# Designing a minibinder against a BrnT family toxin

The target is a BrnT family toxin from Alphaproteobacteria.

Target sequence: MDDRFDPAKDLANQKKHKLSLAFGDRIFEDDNHLILPTIRIEDEEDRYKVVGVVGEKLFTGVFVWRDDLPRFISVRRSNKGEERAYHSAC

Starting binder sequence: SEEARRRRELARLIRRIARLARRARGSRISLRISFRLSRLRYQYNEGLYSERIVERARELLEELESL

Folding the sequences together gives this model.
């Protein structure tokens, strides 16, 4: 039932960013998390970013919605632009 | 107008859901609630107030109140 994450993408994310895709769920626990649309990718489902604090650091998850659940494509530390957006929304 | 009424109702529902969700923090249910609340907030901020969206907000509130 829990097919939220592609195992190959999860493994790649862990190698590249040292984070599981499941870590992205923790970003949503920040009461002040910010959802941003991404640049539209033709012929693809709309992608979104969630930006939020986990511990003392900002993280970004890139995801699509599936049945009101996020299916993460990547999870990583936030870049400068994402941090600015997060703090401006507060 | 009907759209303005739905906008106001959705805003009220979101605020109440957010209050109840904060009380449920740290539980497994709070993650699922956070996902659904996050999507509703995004839709509201994008100007989306369809009857279907409002109904999904009512359903979430009912679930929270039944806990």
């Amino acid at each position: 039932m829990d097919d939220r994450f592609d195992p190959a993408k999860d493994l790649a994310n862990q190698k590249k960013h040292k984070l599981s895709l499941a870590f992205g769920d923790r970003i949503f626990e920040d009461d002040n998390h910010l959802i941003l649309p991404t640049i539209r990718i033709e012929d693809e489902e709309d992608r979104y970013k969630v930006v939020g604090v986990v511990g003392e650091k900002l993280f970004t998850g890139v995801f699509v919605w599936r049945d009101d659940l996020p299916r993460f494509i990547s999870v990583r530390r936030s870049n400068k632009g994402e941090e600015r957006a997060y703090h401006s929304a507060c | 107008s009907e759209e303005a009424r739905r906008r106001r109702e959705l805003a009220r529902l979101i605020r109440r859901i957010a209050r109840l969700a904060r009380r449920a923090r740290g539980s497994r249910i709070s993650l699922r609630i956070s996902f659904r609340l996050s999507r509703l907030r995004y839709q509201y901020n994008e100007g989306l107030y369809s009857e279907r969206i409002v109904e999904r907000a009512r359903e979430l509130l009912e679930e929270l109140e039944s806990l």

All structures and binding outcomes here are computed predictions, not measurements.

## Round 1: R36F

Q: Is the R36F variant predicted to gain or lose affinity compared with the starting design?

A: It loses predicted affinity, so the starting design stays. R36, on the binder's second helix, rests against the target's D68, whereas the phenylalanine variant cannot be placed reliably. An uncharged ring probably suits this acidic neighbor less well than arginine does.

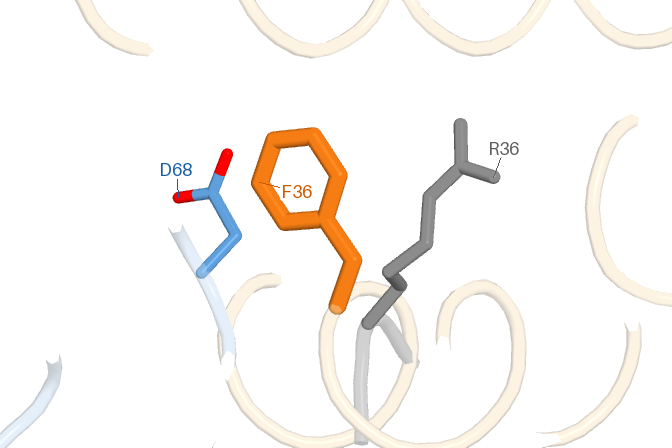
R36F beside target D68, with the old side chain in gray, the new one in orange and the target in blue. Here and below, any dashes link polar atoms that lie close in one sampled model; the description keeps to bonds found in a majority of the models.

## Round 2: S38Q and R39Q

Q: What happens to modelled binding if we go with S38Q and R39Q?

A: It gets much weaker in the model, and neither mutation is kept. On helix 2, S38 touches target F28 and hydrogen-bonds to target H33, while R39 lies against target W65 and forms a salt bridge with target D68. The variant has no dependable binding arrangement. Added bulk at 38, lost charge at 39, or both could be responsible.

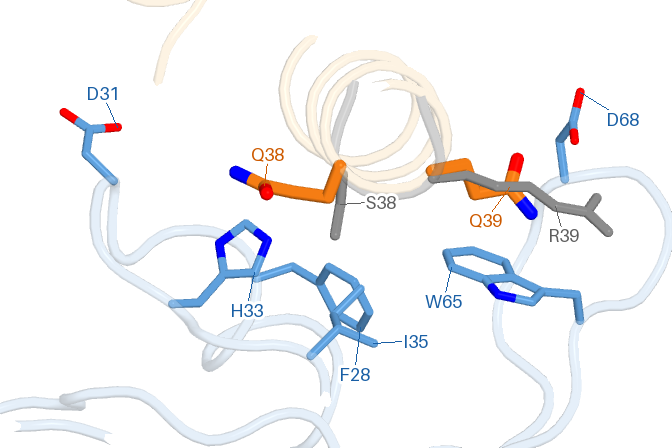
S38Q and R39Q overlaid on the earlier pose, near target F28, H33, W65 and D68.

## Round 3: F35K and R39L

Q: Following F35K and R39L, how does the binder compare with the best design so far?

A: It is predicted to bind far worse, and both mutations are dropped. F35, on helix 2, nestles among the target's D25, F28, L69 and P70. Lysine brings a charge to that largely nonpolar patch, and leucine cannot reproduce R39's salt bridge. Either might explain why the variant's placement is uncertain.

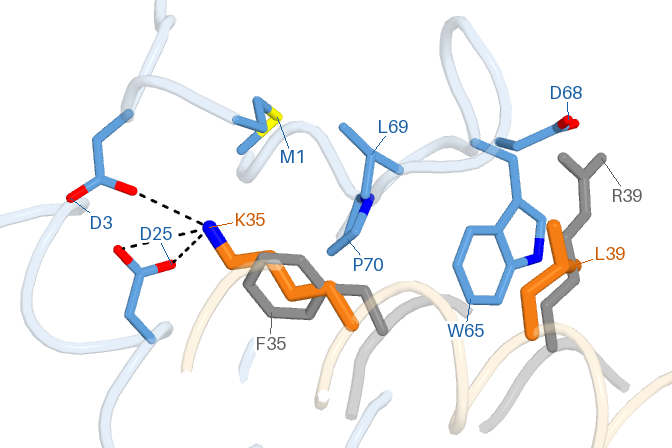
F35K and R39L with target residues including D25, W65, D68, L69 and P70.

## Round 4: S38G

Q: Does S38G undermine what the best design so far does well against the target?

A: No, it improves predicted binding and is carried forward. Glycine gives up serine's contact with target F28 and hydrogen bond to target H33, and only grazes the target's H33 and I35. Its neighbors gain, however: R36 forms a salt bridge with target D68, and R39 and R41 hydrogen-bond to the target backbone at D67 and D31, respectively. Removing the side chain may let helix 2 settle more favorably.

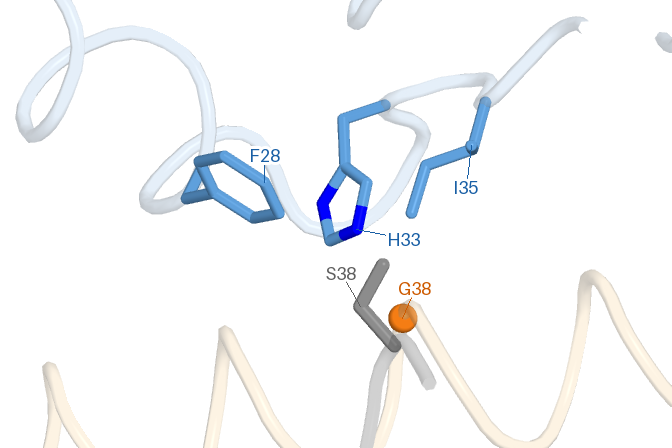
S38G beside target F28, H33 and I35.

## Round 5: R22H and Y42L

Q: Is the interaction with the target likely to be reinforced by R22H and Y42L?

A: No, it is predicted to be greatly weakened, and the pair is discarded. On helix 1, H22 touches and hydrogen-bonds to target D31, which R22 only brushes. On helix 2, Y42 covers the target's I35, P37 and Y48, but leucine misses P37. Binder R36 also loses its salt bridge. Losing the broad aromatic ring is a plausible cause, though neither mutation is tested alone.

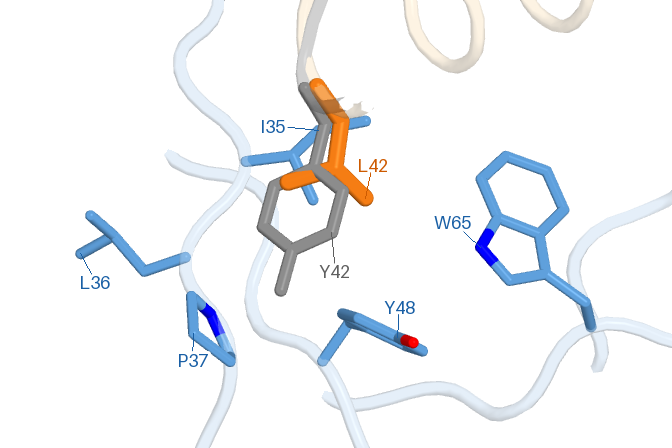
Y42L with target I35, L36, P37, Y48 and W65.

## Round 6: R25K and R39H

Q: Is a variant with R25K and R39H expected to gain or lose affinity relative to the best design so far?

A: It suffers a large loss of predicted affinity and is set aside. R25, in a binder loop, forms a salt bridge with target D31, while R39 engages the target's W65, D67 and D68. The variant yields no trustworthy contacts to compare. Lysine preserves the positive charge, whereas histidine is shorter than arginine and mostly neutral, making R39H the more drastic chemical change.

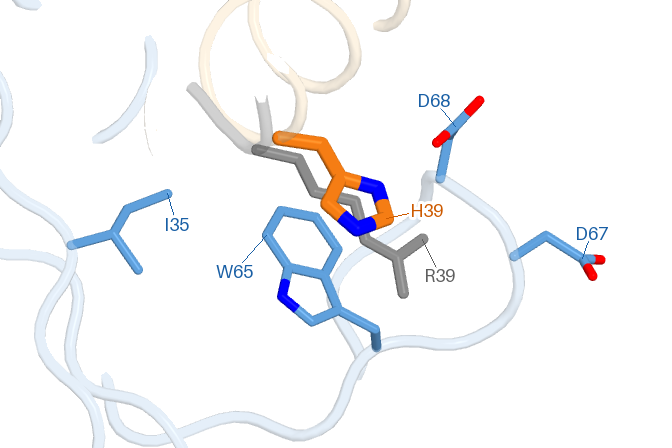
R39H near target I35, W65, D67 and D68.

## Round 7: F35N and R39S

Q: What happens to computed binding with F35N and R39S?

A: It is predicted to become far weaker, so the best design so far stands. Small polar side chains replace both the ring that meets target F28, L69 and P70 and the arginine that reaches target W65 and D68. The model finds no convincing fit, perhaps because too little contact surface and charge remain.

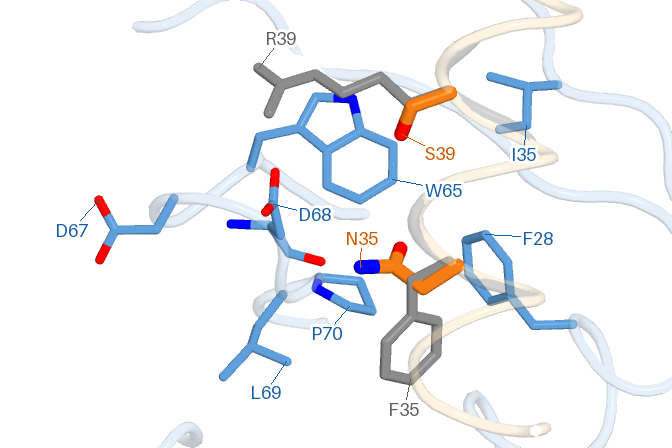
F35N and R39S superimposed on the earlier pose, near target F28, W65, D68, L69 and P70.

## Round 8: R41P

Q: Following R41P, how does the binder compare with the best design so far?

A: It is expected to bind much worse, and R41 stays. This arginine hydrogen-bonds to the backbone of target D31, and with proline the binder's position becomes unclear. Proline cannot donate that bond and tends to break helices, so it may also distort helix 2.

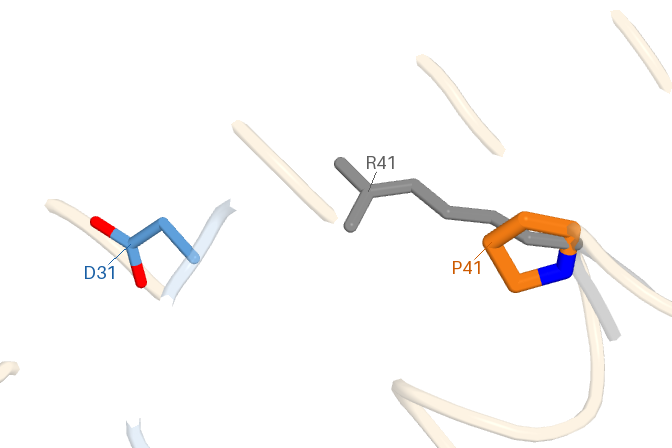
R41P laid onto the earlier pose, beside target D31.

## Round 9: R25K

Q: Does R25K alone undermine what the best design so far does well?

A: No, predicted binding improves, and R25K joins S38G. Lysine keeps the loop's salt bridge with target D31, so the contacts do not explain the gain. Since the same mutation appears on the same background in round 6, the loss there probably comes from R39H.

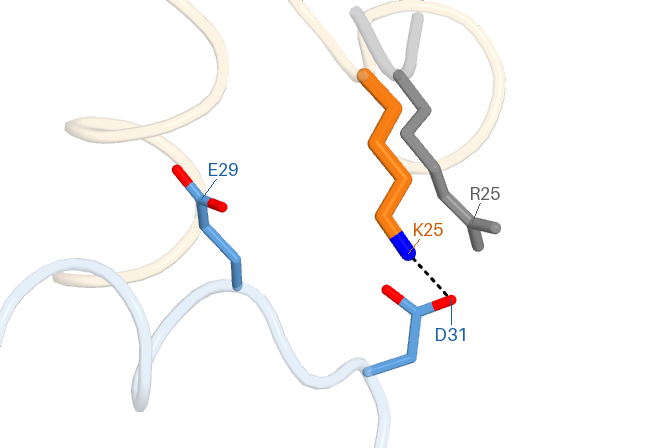
R25K with target E29 and D31.

## Round 10: L37K

Q: Is L37K likely to reinforce the interaction with the target?

A: No, the modelled interaction is severely undermined, and leucine is retained. L37 sits on helix 2 without any consistent target contact, yet the lysine variant cannot be docked with confidence. Direct contacts offer no explanation, but leucine may support the binder's own fold in a way a charged residue cannot.

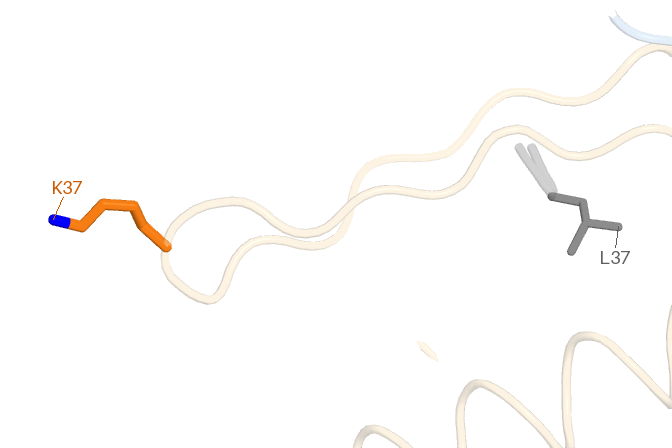
L37K overlaid on the earlier pose, with no target residue near enough to draw.

## Round 11: F35M

Q: Does F35M gain or lose predicted affinity compared with the best design so far?

A: It loses predicted affinity and is not adopted. Methionine still meets the target's D25, F28 and P70 but no longer L69, and binder S34 loses its contact with target F28. A flexible nonpolar chain seems to fill this patch less fully than a flat ring.

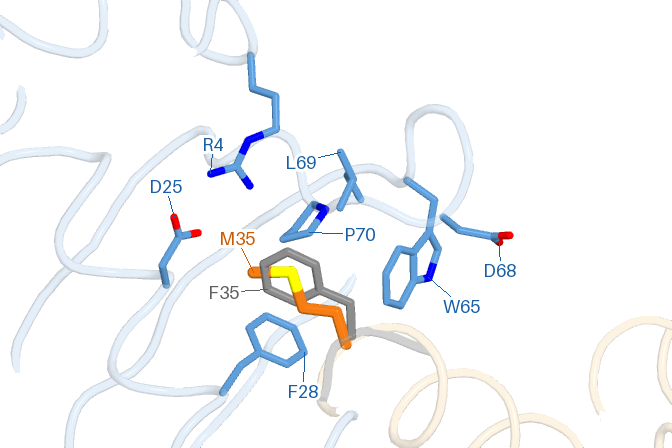
F35M among target residues including D25, F28, L69 and P70.

## Round 12: F35R

Q: What happens to modelled binding if we go with F35R?

A: It weakens sharply in the model, so F35 remains. Phenylalanine's contacts give way to an unresolved placement. Although arginine could in principle pair with target D25, the nonpolar surface of target F28, L69 and P70 appears to matter more, consistent with methionine's milder penalty.

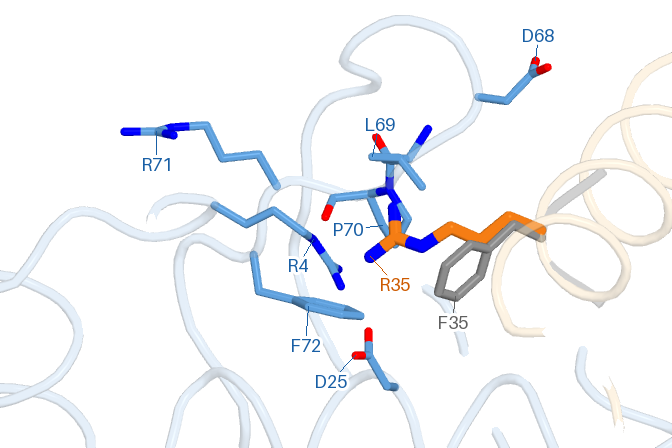
F35R superimposed on the earlier pose, near target R4, D25, L69 and P70.

## Round 13: S34Q

Q: After S34Q, how does the binder compare with the best design so far?

A: It is predicted to bind worse, and serine stays. S34, on helix 2, sits against target F28, whereas glutamine only skims the target's F28, D31 and H33. The longer polar side chain may be unable to tuck in beside the ring.

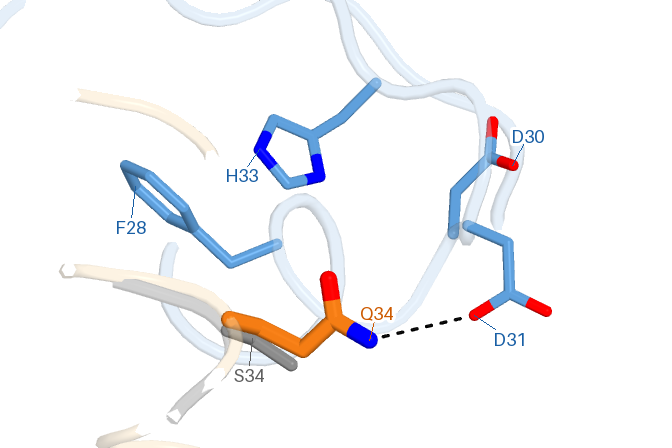
S34Q with target F28, D30, D31 and H33.

## Round 14: R41T

Q: Does R41T undermine what the best design so far does well?

A: Yes, predicted binding falls steeply, and the mutation is dropped. Threonine loses the hydrogen bond to the backbone of target D31 and finds no lasting contact in its place. Binder Y42 also parts from target L36. Together with R41P, this suggests that arginine's reach matters, though both replacements are also less favorable in a helix.

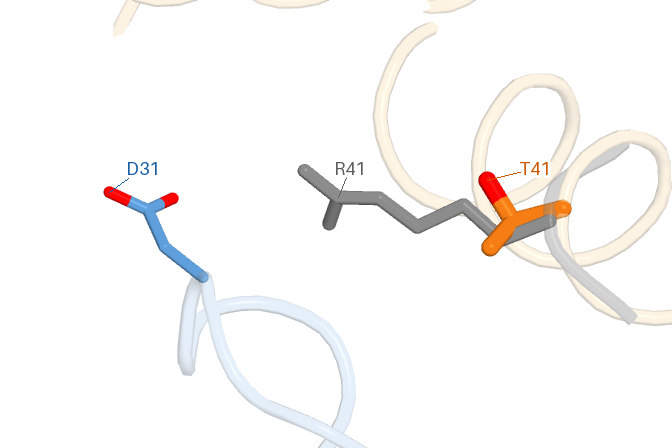
R41T near target D31.

## Round 15: R39V

Q: Is the interaction likely to be reinforced by R39V?

A: No, it is predicted to be much weaker, so R39 is kept. Valine touches target I35 in place of arginine's partners W65, D67 and D68, and the binder shifts. Binder L31 trades target D25 for F28 and P70, and binder R32 meets target W65, while binder S34 and F35 both leave target F28. This single mutation suggests that R39 helps hold the whole helix in position.

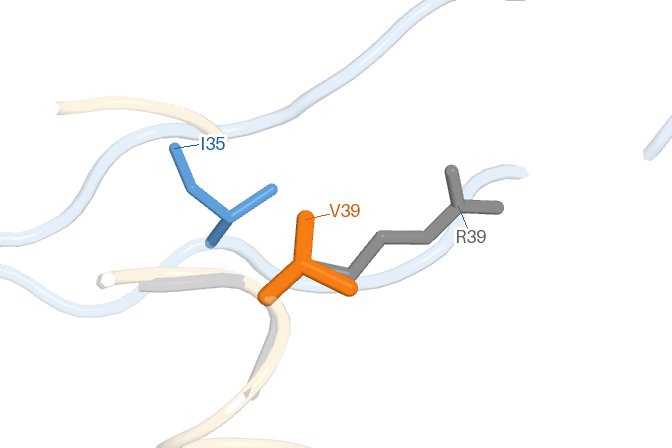
R39V beside target I35, with the old binder laid onto the new pose.

## Round 16: R22Q and A24V

Q: Is a variant with R22Q and A24V predicted to gain or lose affinity relative to the best design so far?

A: It gains predicted affinity, and both helix 1 mutations are carried forward. Q22 hydrogen-bonds to target D31, which R22 scarcely reaches, and binder R32 now rests on target L69. Neither alanine nor valine at 24 makes a persistent target contact. The new hydrogen bond may help, but the two mutations' contributions cannot be separated.

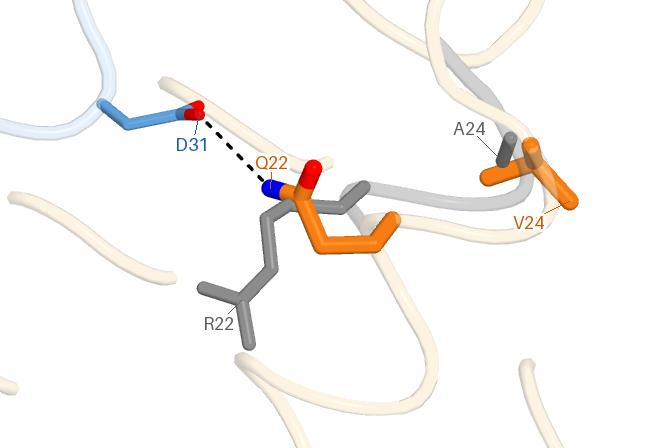
R22Q and A24V with target D31.

## Round 17: L37K

Q: What happens to modelled binding if we add L37K to this updated design?

A: It is again predicted to be far weaker, and L37 stays. As in round 10, leucine has no regular partner on the target, yet lysine leaves the complex poorly defined. The repeat is consistent with a structural role inside the binder.

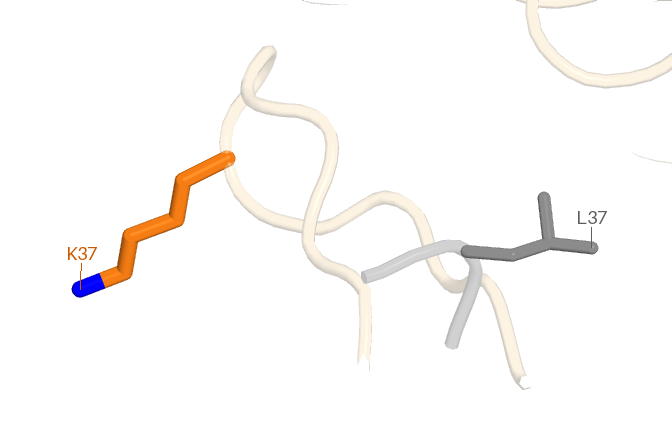
L37K laid onto the earlier pose, with no target residue close enough to show.

## What this target wants from a binder

The best design overall carries R22Q, A24V, R25K and S38G. It is predicted to bind far better than the starting design, with a confidently modelled interface.

Final binder sequence: SEEARRRRELARLIRRIARLAQRVKGSRISLRISFRLGRLRYQYNEGLYSERIVERARELLEELESL

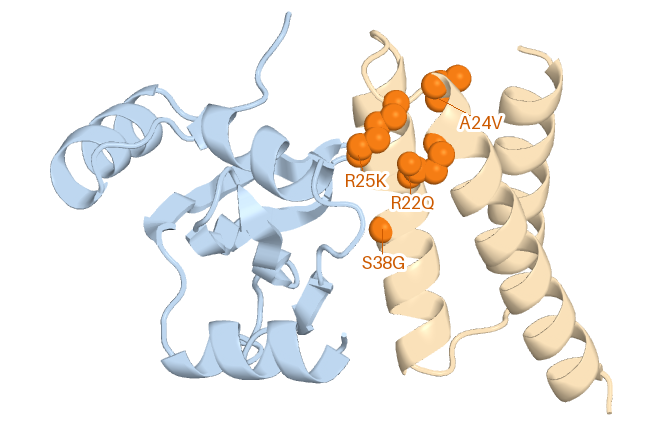
The final complex, with the target in pale blue, the binder in pale orange and side chains that differ from the start as orange spheres.

The predictions favor an interface carried by helix 2, with aromatic side chains on the target's nonpolar patches. Binder F35 covers target F28, L69 and P70 beside D25, and binder Y42 covers target I35, L36, P37 and Y48, though the case for tyrosine rests on a paired mutation.

They also favor arginines along that helix. R36 and R39 pair with target D68, R39 additionally engages target W65 and the D67 backbone, and R41 reaches the backbone of target D31. Small residues do best in between, with serine at 34 and glycine at 38. Outside helix 2, lysine at 25 pairs with target D31, and glutamine at 22, tested only alongside V24, hydrogen-bonds to the same residue.

The predictions argue against shortening or neutralizing R39 or R41, replacing R36 with a nonpolar ring, putting a positive charge at 35, adding bulk at 34, or placing proline in helix 2. They also favor keeping leucine over lysine at 37, even though it has no steady partner on the target.